The starting design is a 63-residue minibinder that lays two helices against ywqN, an NAD(P)H-dependent FMN-containing oxidoreductase from Streptococcus gallolyticus. Every structure and binding outcome described here comes from computation rather than measurement.

Target sequence: MTKKIVVLTGSPHKPGTSEILADYFIKGAKEVGHDVSRFDAGHSKVEFLQVDEHLNGIIPQDELDTFFPNILDADLLVFVSPLYYYGFTAQLKAVIDRFYPYNHYLKDKDVMLLATGYGSKADFQALVHYYESLSDYMRWHDKGQLLLNGTYLPSDVGERANDAYQMGKTYGL

Starting design: SLIETVLAMIKTLRKMLAAVNRAAEKDPGSEEPDKAFRELLSMFRELSELYKELKAQDDDNDN

Folding the sequences together gives this model.
């Protein structure tokens, strides 16, 4: 069955290690016939969420204008980021904050996490806690996490990129 | 321009989707917001495809 997949990438760096994971995931997902859309938060103009005195989200005109309804329509949201200061990049978090005005219709989706980091596996603990807490709040269904430590250069990803490809290829089977 | 007009339509559509979201939160048992959401999202898909086609032509012409 064809699924609608949105891949949100947060790396401000090209070429980036997390971008390789996104590339391989997308290749796998498209190979089995999924509809995949990608938004590069790391290199796009995305305004921070603003909230008015009635706690309503203000809807700015920016690079999310034409993309955001894809997020609303998605079966699966894939969050892809390098580990910057133990969390998502600020660029990706800015997109996530923009979910606020549409919160009801963003609940109950499938999600995945693909992350890269320079240090040890333990460095991901805070990011994973954030991702799992957010998923609990949104009633999202975690369909997998790929956390690649020891990555500094794109070449450090190596054969572990195939794990991202397999996650894309096997989703929705 | 036509591109600017389509973007304005998409912006209005996003505001309508946000309003539908607020309605759904105020009355979780109501089906009317869910129906409106699906209709608005369908309109978004059509406008998004039109925008992509127009943007691709504009980028080629500016080449």
């Amino acid at each position: 069955m064809t699924k609608k997949i949105v891949v949100l990438t947060g790396s401000p760096h090209k070429p980036g290690t997390s971008e390789i994971l996104a590339d391989y995931f997308i290749k796998g997902a498209k190979e089995v016939g999924h509809d995949v859309s990608r938004f590069d938060a790391g290199h796009s103009k995305v305004e921070f969420l603003q909230v008015d005195e009635h706690l309503n989200g203000i809807i700015p005109q920016d690079e999310l204008d034409t993309f955001f309804p894809n997020i609303l329509d998605a079966d699966l949201l894939v969050f892809v980021s390098p580990l910057y200061y133990y969390g998502f990049t600020a660029q990706l978090k800015a997109v996530i904050d923009r979910f606020y005005p549409y919160n009801h219709y963003l609940k109950d989706k499938d999600v995945m996490l693909l992350a890269t980091g320079y240090g040890s596996k333990a460095d991901f603990q805070a990011l994973v806690h954030y991702y799992e807490s957010l998923s609990d709040y949104m009633r999202w269904h975690d369909k997998g996490q790929l956390l690649l430590n020891g990555t500094y250069l794109p070449s450090d990803v190596g054969e572990r990129a195939n794990d991202a490809y397999q996650m894309g290829k096997t989703y929705g089977l | 321009s036509l591109i600017e007009t389509v973007l304005a339509m998409i912006k209005t559509l996003r505001k309508m989707l946000a309003a539908v979201n607020r309605a759904a939160e105020k009355d979780p048992g109501s089906e009317e917001p869910d129906k409106a959401f699906r209709e608005l999202l369908s309109m978004f898909r059509e406008l998004s495809e039109l925008y992509k086609e127009l943007k691709a032509q504009d980028d080629d012409n500016d080449n």

The binder's first helix runs from the target's Ile59 loop to its Pro101–Tyr105 segment, whose backbone forms hydrogen bonds with binder Asn21. The second helix touches target Tyr105 and follows the helical surface formed by target Thr66, Pro69, Leu72 and Asp73. Each variant is made from, and compared with, the current lead, which is initially this design.

## Tyrosines at 25 and 41

Swapping glutamate 25 to tyrosine and leucine 41 to tyrosine likely loses heavily on predicted binding. In the lead, Glu25 rests on target His104, and Leu41 on target Pro69, Leu72 and Asp73. The variant cannot be placed reliably, so its contacts are unknown, and neither swap can be blamed alone.

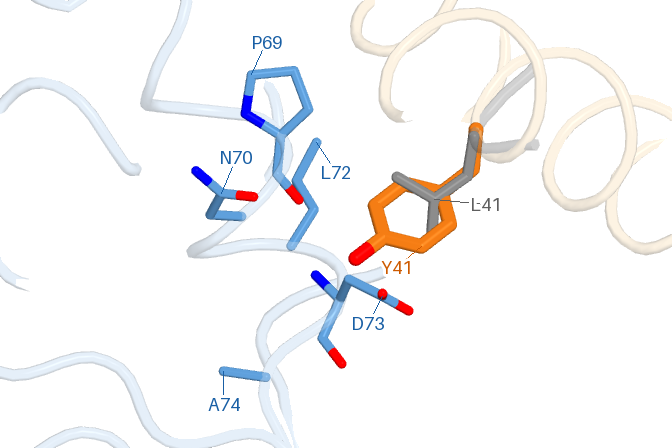
Leucine 41 (gray) to tyrosine (orange), overlaid on the earlier pose, with target residues including Pro69, Leu72 and Asp73 in blue. Only one of the repeated predictions is pictured each time, with dashes for its possible hydrogen bonds; the description keeps to bonds found in a majority of the models.

## Aspartate at 21

Changing asparagine 21 to aspartate is predicted to reduce affinity. Hydrogen bonds to the backbone of target His104 and Tyr105 survive, but those to Pro101 and Asn103 disappear. An amide both donates and accepts hydrogen bonds, whereas a carboxylate only accepts, which probably explains the loss.

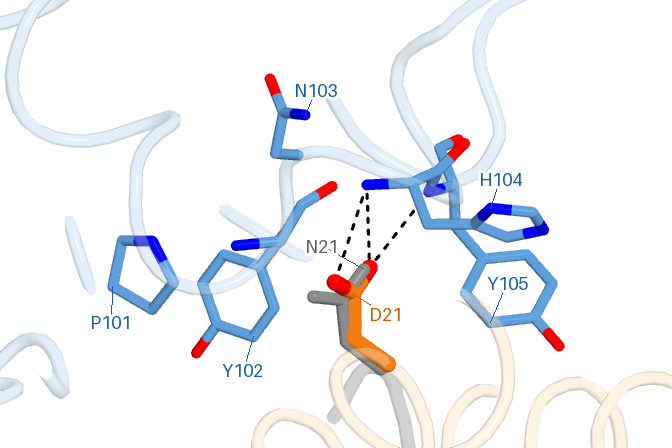
Asparagine 21 to aspartate, beside target Pro101 through Tyr105.

## Tyrosine at 25

Next to the current lead, the variant with only glutamate 25 to tyrosine is modelled to bind worse. No dependable structure shows what becomes of the contact with target His104. The penalty is smaller than for the double swap, suggesting that Tyr41 adds harm of its own.

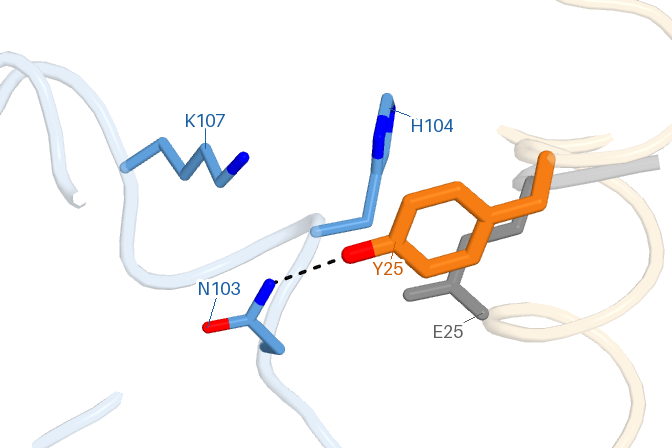
Glutamate 25 to tyrosine, near target Asn103, His104 and Lys107.

## Tyrosine at 22

In the predictions, arginine 22 to tyrosine appears to compromise binding. Arg22 only grazes target Asn56, and the variant's placement is uncertain, so the contacts offer no explanation.

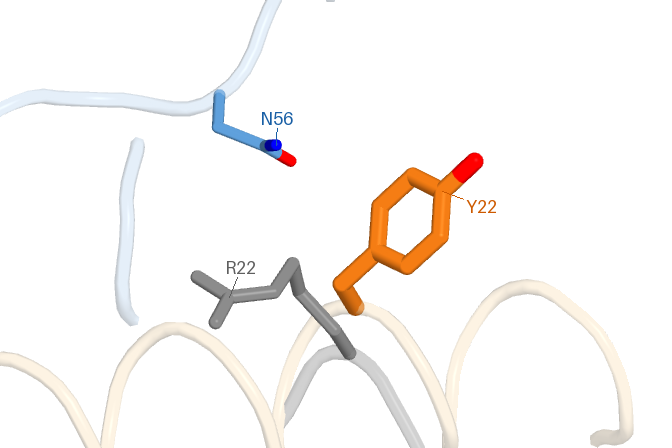
Arginine 22 to tyrosine, near target Asn56.

## Leucine at 25

With glutamate 25 changed to leucine, expected binding is weaker than for the current lead. Again no trustworthy pose emerges. Since tyrosine and leucine both fall short, the site beside target His104 may prefer a polar, acidic neighbour.

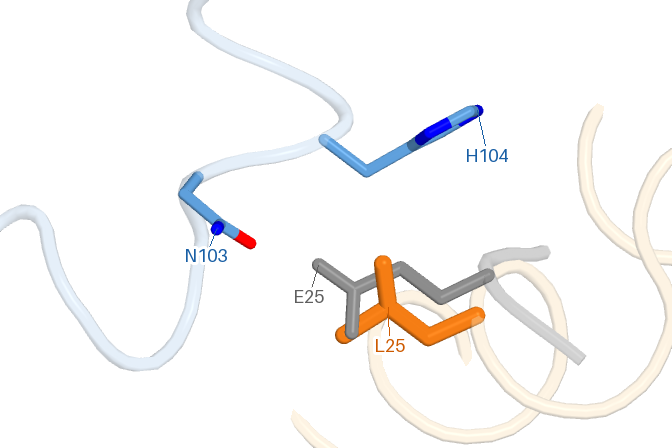
Glutamate 25 to leucine, near target Asn103 and His104.

## Leucine at 14

The arginine 14 to leucine form is predicted to grip the target more tightly, and it becomes the current lead. Arg14 makes a salt bridge with target Asp65 and a hydrogen bond to the Pro60 backbone, but sits near the like charge of target Arg98. Leucine instead nestles against target Asp65, Phe68, Pro69 and Tyr102. Nonpolar packing and relief from repulsion plausibly outweigh the lost polar bonds and some packing lost elsewhere.

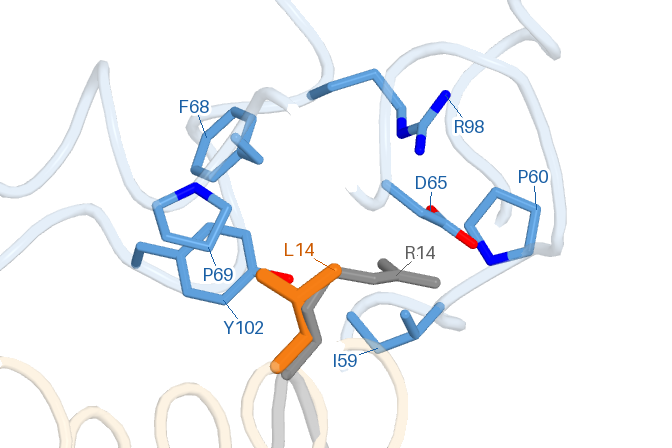
Arginine 14 to leucine, among target Asp65, Phe68, Pro69, Arg98 and Tyr102.

## Alanine at 7

Against the current lead, leucine 7 to alanine likely wins on computed binding, and it is carried forward. Both side chains merely brush target Thr66, so the contacts do not account for the gain.

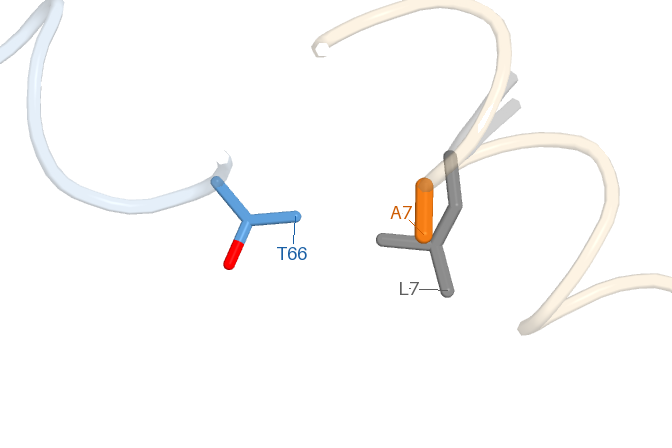
Leucine 7 to alanine, near target Thr66.

## Serine at 22

Swapping arginine 22 to serine is predicted to be affinity-neutral, and the lead keeps arginine. The glancing contact with target Asn56 goes, as does the packing of binder Lys15 on target Ile59. Arginine thus seems dispensable, and the earlier penalty may stem from tyrosine's bulky ring.

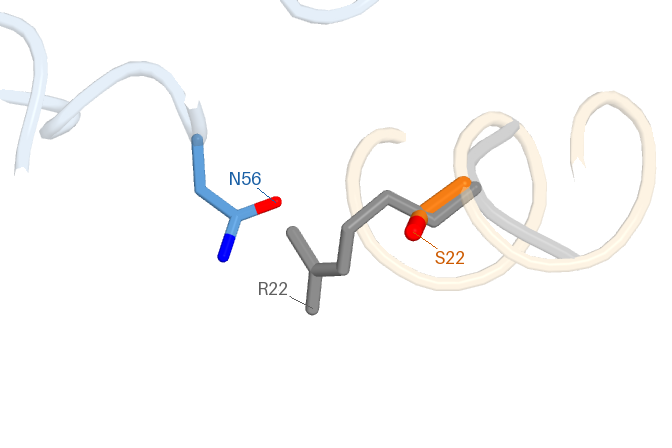
Arginine 22 to serine, near target Asn56.

## Leucine at 21

The asparagine 21 to leucine variant is modelled to bind far worse than the current lead. It has no reliable pose, but a leucine side chain, though similar in size, cannot reproduce asparagine's hydrogen bonds to the target backbone. That is the likely cause.

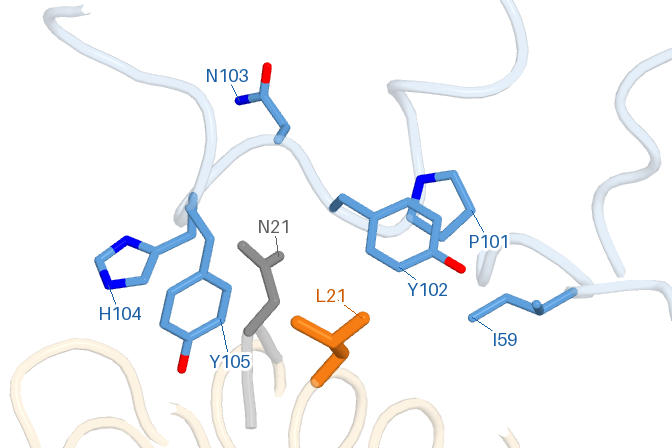
Asparagine 21 to leucine, beside target Ile59 and Pro101 through Tyr105.

## Leucine at 37, glutamate at 45

Together, phenylalanine 37 to leucine and arginine 45 to glutamate appear to compromise predicted binding severely. Leu37 still touches target Tyr105 but no longer reaches Leu72. Glu45 gives up the salt bridge to target Asp73, whose charge may now repel it, and finds no lasting partner. Either swap could dominate the loss.

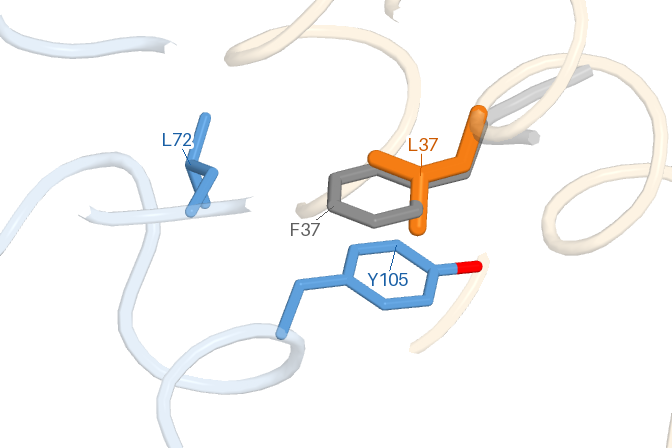
Phenylalanine 37 to leucine, with target Leu72 and Tyr105.

## Serine at 21

With asparagine 21 changed to serine, computed binding is weaker than for the current lead. Serine still touches target Tyr102 and Tyr105, but hydrogen-bonds only to the His104 backbone. Its short hydroxyl seems a partial substitute for the amide, consistent with a milder penalty than leucine's.

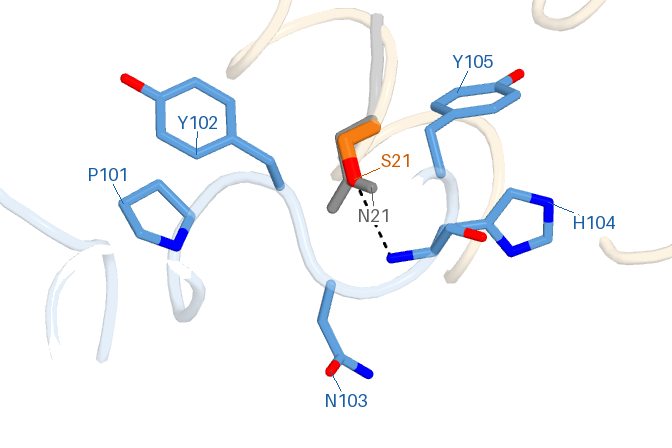
Asparagine 21 to serine, beside target Pro101 through Tyr105.

## Valine at 18, alanine at 44

The form combining alanine 18 to valine with phenylalanine 44 to alanine is expected to hold the target more tightly, and both swaps enter the current lead. Ala18 touches only target Tyr102, while branched valine also reaches Ile59 and Pro101. Ala44 keeps target Pro69 but leaves Asn70. Nearby, binder Leu41 and Arg45 gain contact with target Pro69, and Arg45 adds a salt bridge to target Asp35. Better filling at 18 or closer seating of the second helix could be responsible.

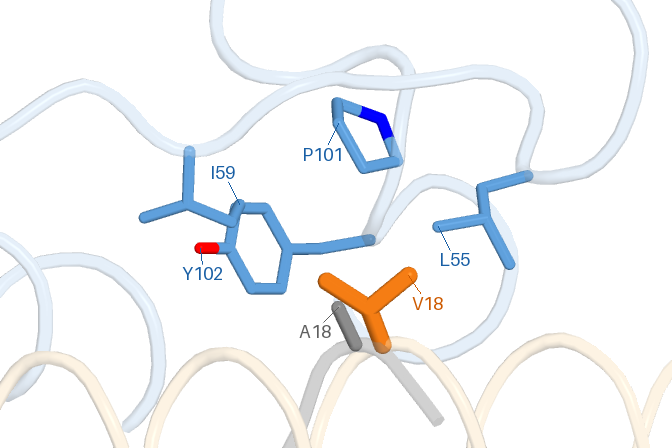
Alanine 18 to valine, among target Ile59, Pro101 and Tyr102.

## Arginine at 10

Against the current lead, isoleucine 10 to arginine likely loses on modelled binding. Arginine retains the contact with target Thr66 and adds a hydrogen bond to it. However, binder Lys11 lets go of target Ile59, and binder Leu14 of target Pro69, which may cost more than the new bond supplies.

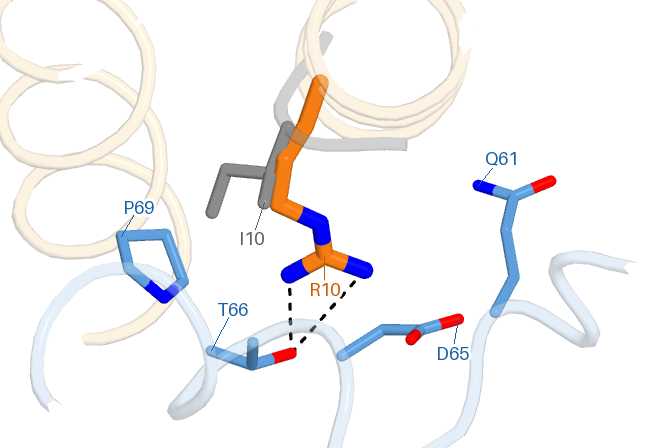
Isoleucine 10 to arginine, near target Gln61, Asp65, Thr66 and Pro69.

## Valine at 37

Changing phenylalanine 37 to valine is predicted to reduce affinity sharply. The ring spans target Leu72 and Tyr105, whereas valine reaches only Tyr105. Binder Asn21 and Pro33 also lose their hydrogen bonds to that tyrosine, suggesting that the large ring helps seat the surrounding interface.

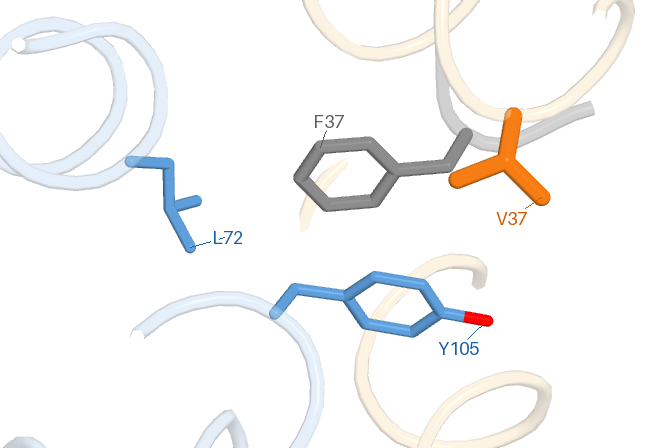
Phenylalanine 37 to valine, with target Leu72 and Tyr105.

## Isoleucine at 34

Beside the current lead, the aspartate 34 to isoleucine variant is computed to bind worse. Asp34 hydrogen-bonds to target Tyr105 through both backbone and side chain, while isoleucine scarcely meets it. Losing these bonds probably loosens this end of the second helix.

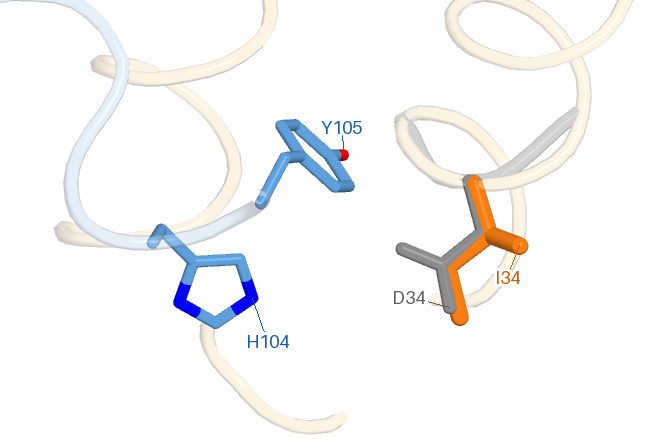
Aspartate 34 to isoleucine, near target His104 and Tyr105.

## Lysine at 45

Swapping arginine 45 to lysine appears neutral for predicted binding, so arginine stays. Lysine preserves the salt bridge to target Asp73 and the hydrogen bond to Asn70. It loses the bridge to target Asp35, which therefore seems to add little.

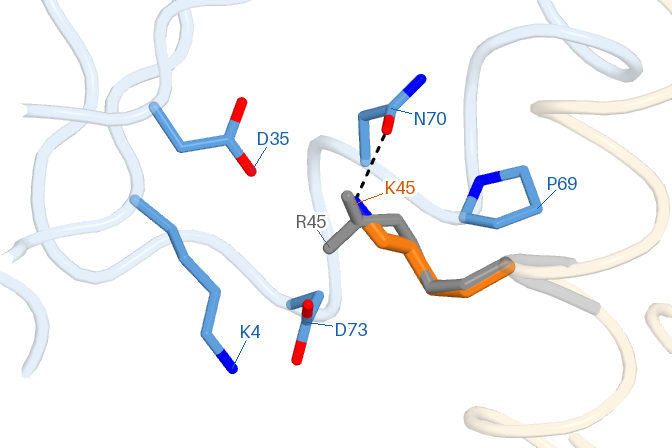
Arginine 45 to lysine, among target Lys4, Asp35, Asn70 and Asp73.

## Threonine at 14

With leucine 14 changed to threonine, modelled binding is weaker than for the current lead. Threonine gains a hydrogen bond to target Asp65 but loses Ile59 and Tyr102, and binder Lys11 also parts from target Ile59. As with arginine here, a polar bond to Asp65 seems worth less than leucine's nonpolar packing.

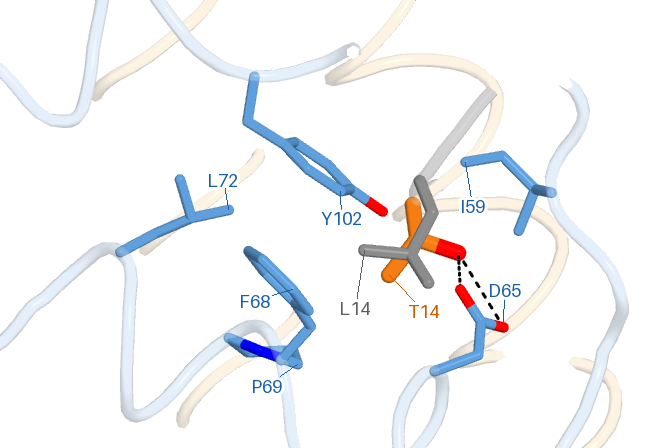
Leucine 14 to threonine, among target Ile59, Asp65, Pro69 and Tyr102.

## Leucines at 45 and 51

The form with arginine 45 to leucine and tyrosine 51 to leucine is predicted to grip about as tightly as the current lead, and neither swap is kept. Leu51 touches target Thr66 as tyrosine does. Leu45 still lies against target Pro69, Asn70 and Asp73, shedding both arginine's polar bonds and its like-charge encounter with target Lys4. Packing may suffice at 45, although the two swaps could offset each other.

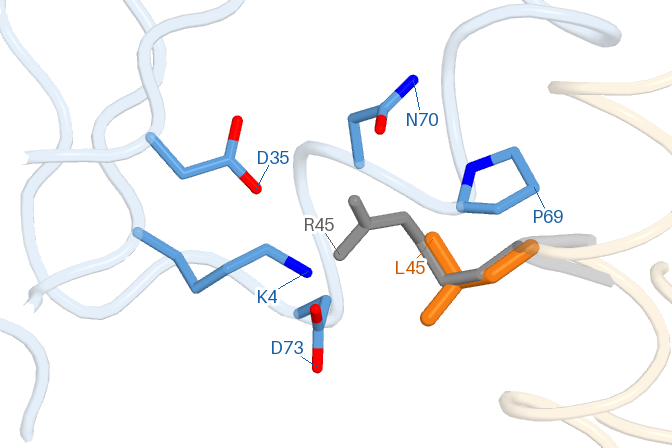
Arginine 45 to leucine, among target Lys4, Pro69, Asn70 and Asp73.

## Isoleucines at 18 and 34

Pairing valine 18 to isoleucine with aspartate 34 to isoleucine likely loses on computed binding. Ile18 meets the same target residues as valine, while Ile34 again forfeits the hydrogen bonds to target Tyr105. Because the swap at 34 is similarly harmful alone, it probably explains the result.

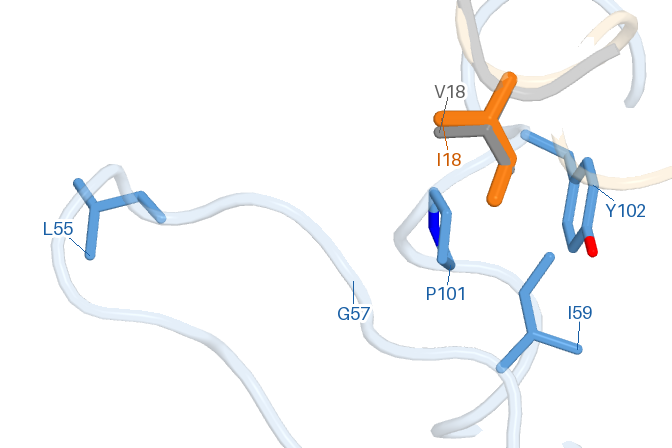
Valine 18 to isoleucine, among target Ile59, Pro101 and Tyr102.

## What the target favors

The best design overall carries leucine 7 to alanine, arginine 14 to leucine, alanine 18 to valine and phenylalanine 44 to alanine. It is predicted to bind far better than the start, with a confidently modelled interface.

Final design: SLIETVAAMIKTLLKMLVAVNRAAEKDPGSEEPDKAFRELLSMARELSELYKELKAQDDDNDN

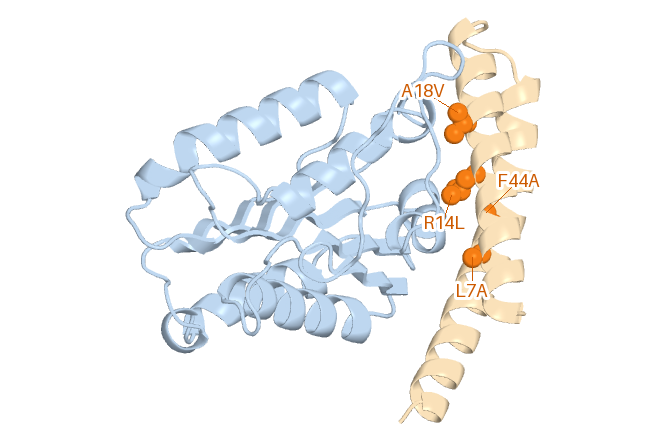
The final complex, with the target pale blue, the binder pale orange and the side chains that differ from the start as orange spheres.

The predictions favor a binder anchored around target Pro101–Tyr105, with an asparagine amide at 21 to pair with the backbone, a large aromatic ring at 37 to span target Leu72 and Tyr105, and a hydrogen-bonding aspartate at 34. Toward target Ile59 and Tyr102, they favor nonpolar leucine at 14, along with valine at 18 when accompanied by alanine at 44. Alanine is preferred to leucine at 7, and Glu25 and probably Leu41 are best retained. Binder position 45 is more permissive, accepting lysine and, alongside Leu51, leucine.

The same predictions argue against shrinking Phe37, replacing Asn21 or making 34 nonpolar. They also disfavor arginine at 10, tyrosine at 22, bulky hydrophobic residues at 25, and polar side chains at 14 that gain a hydrogen bond at the expense of packing.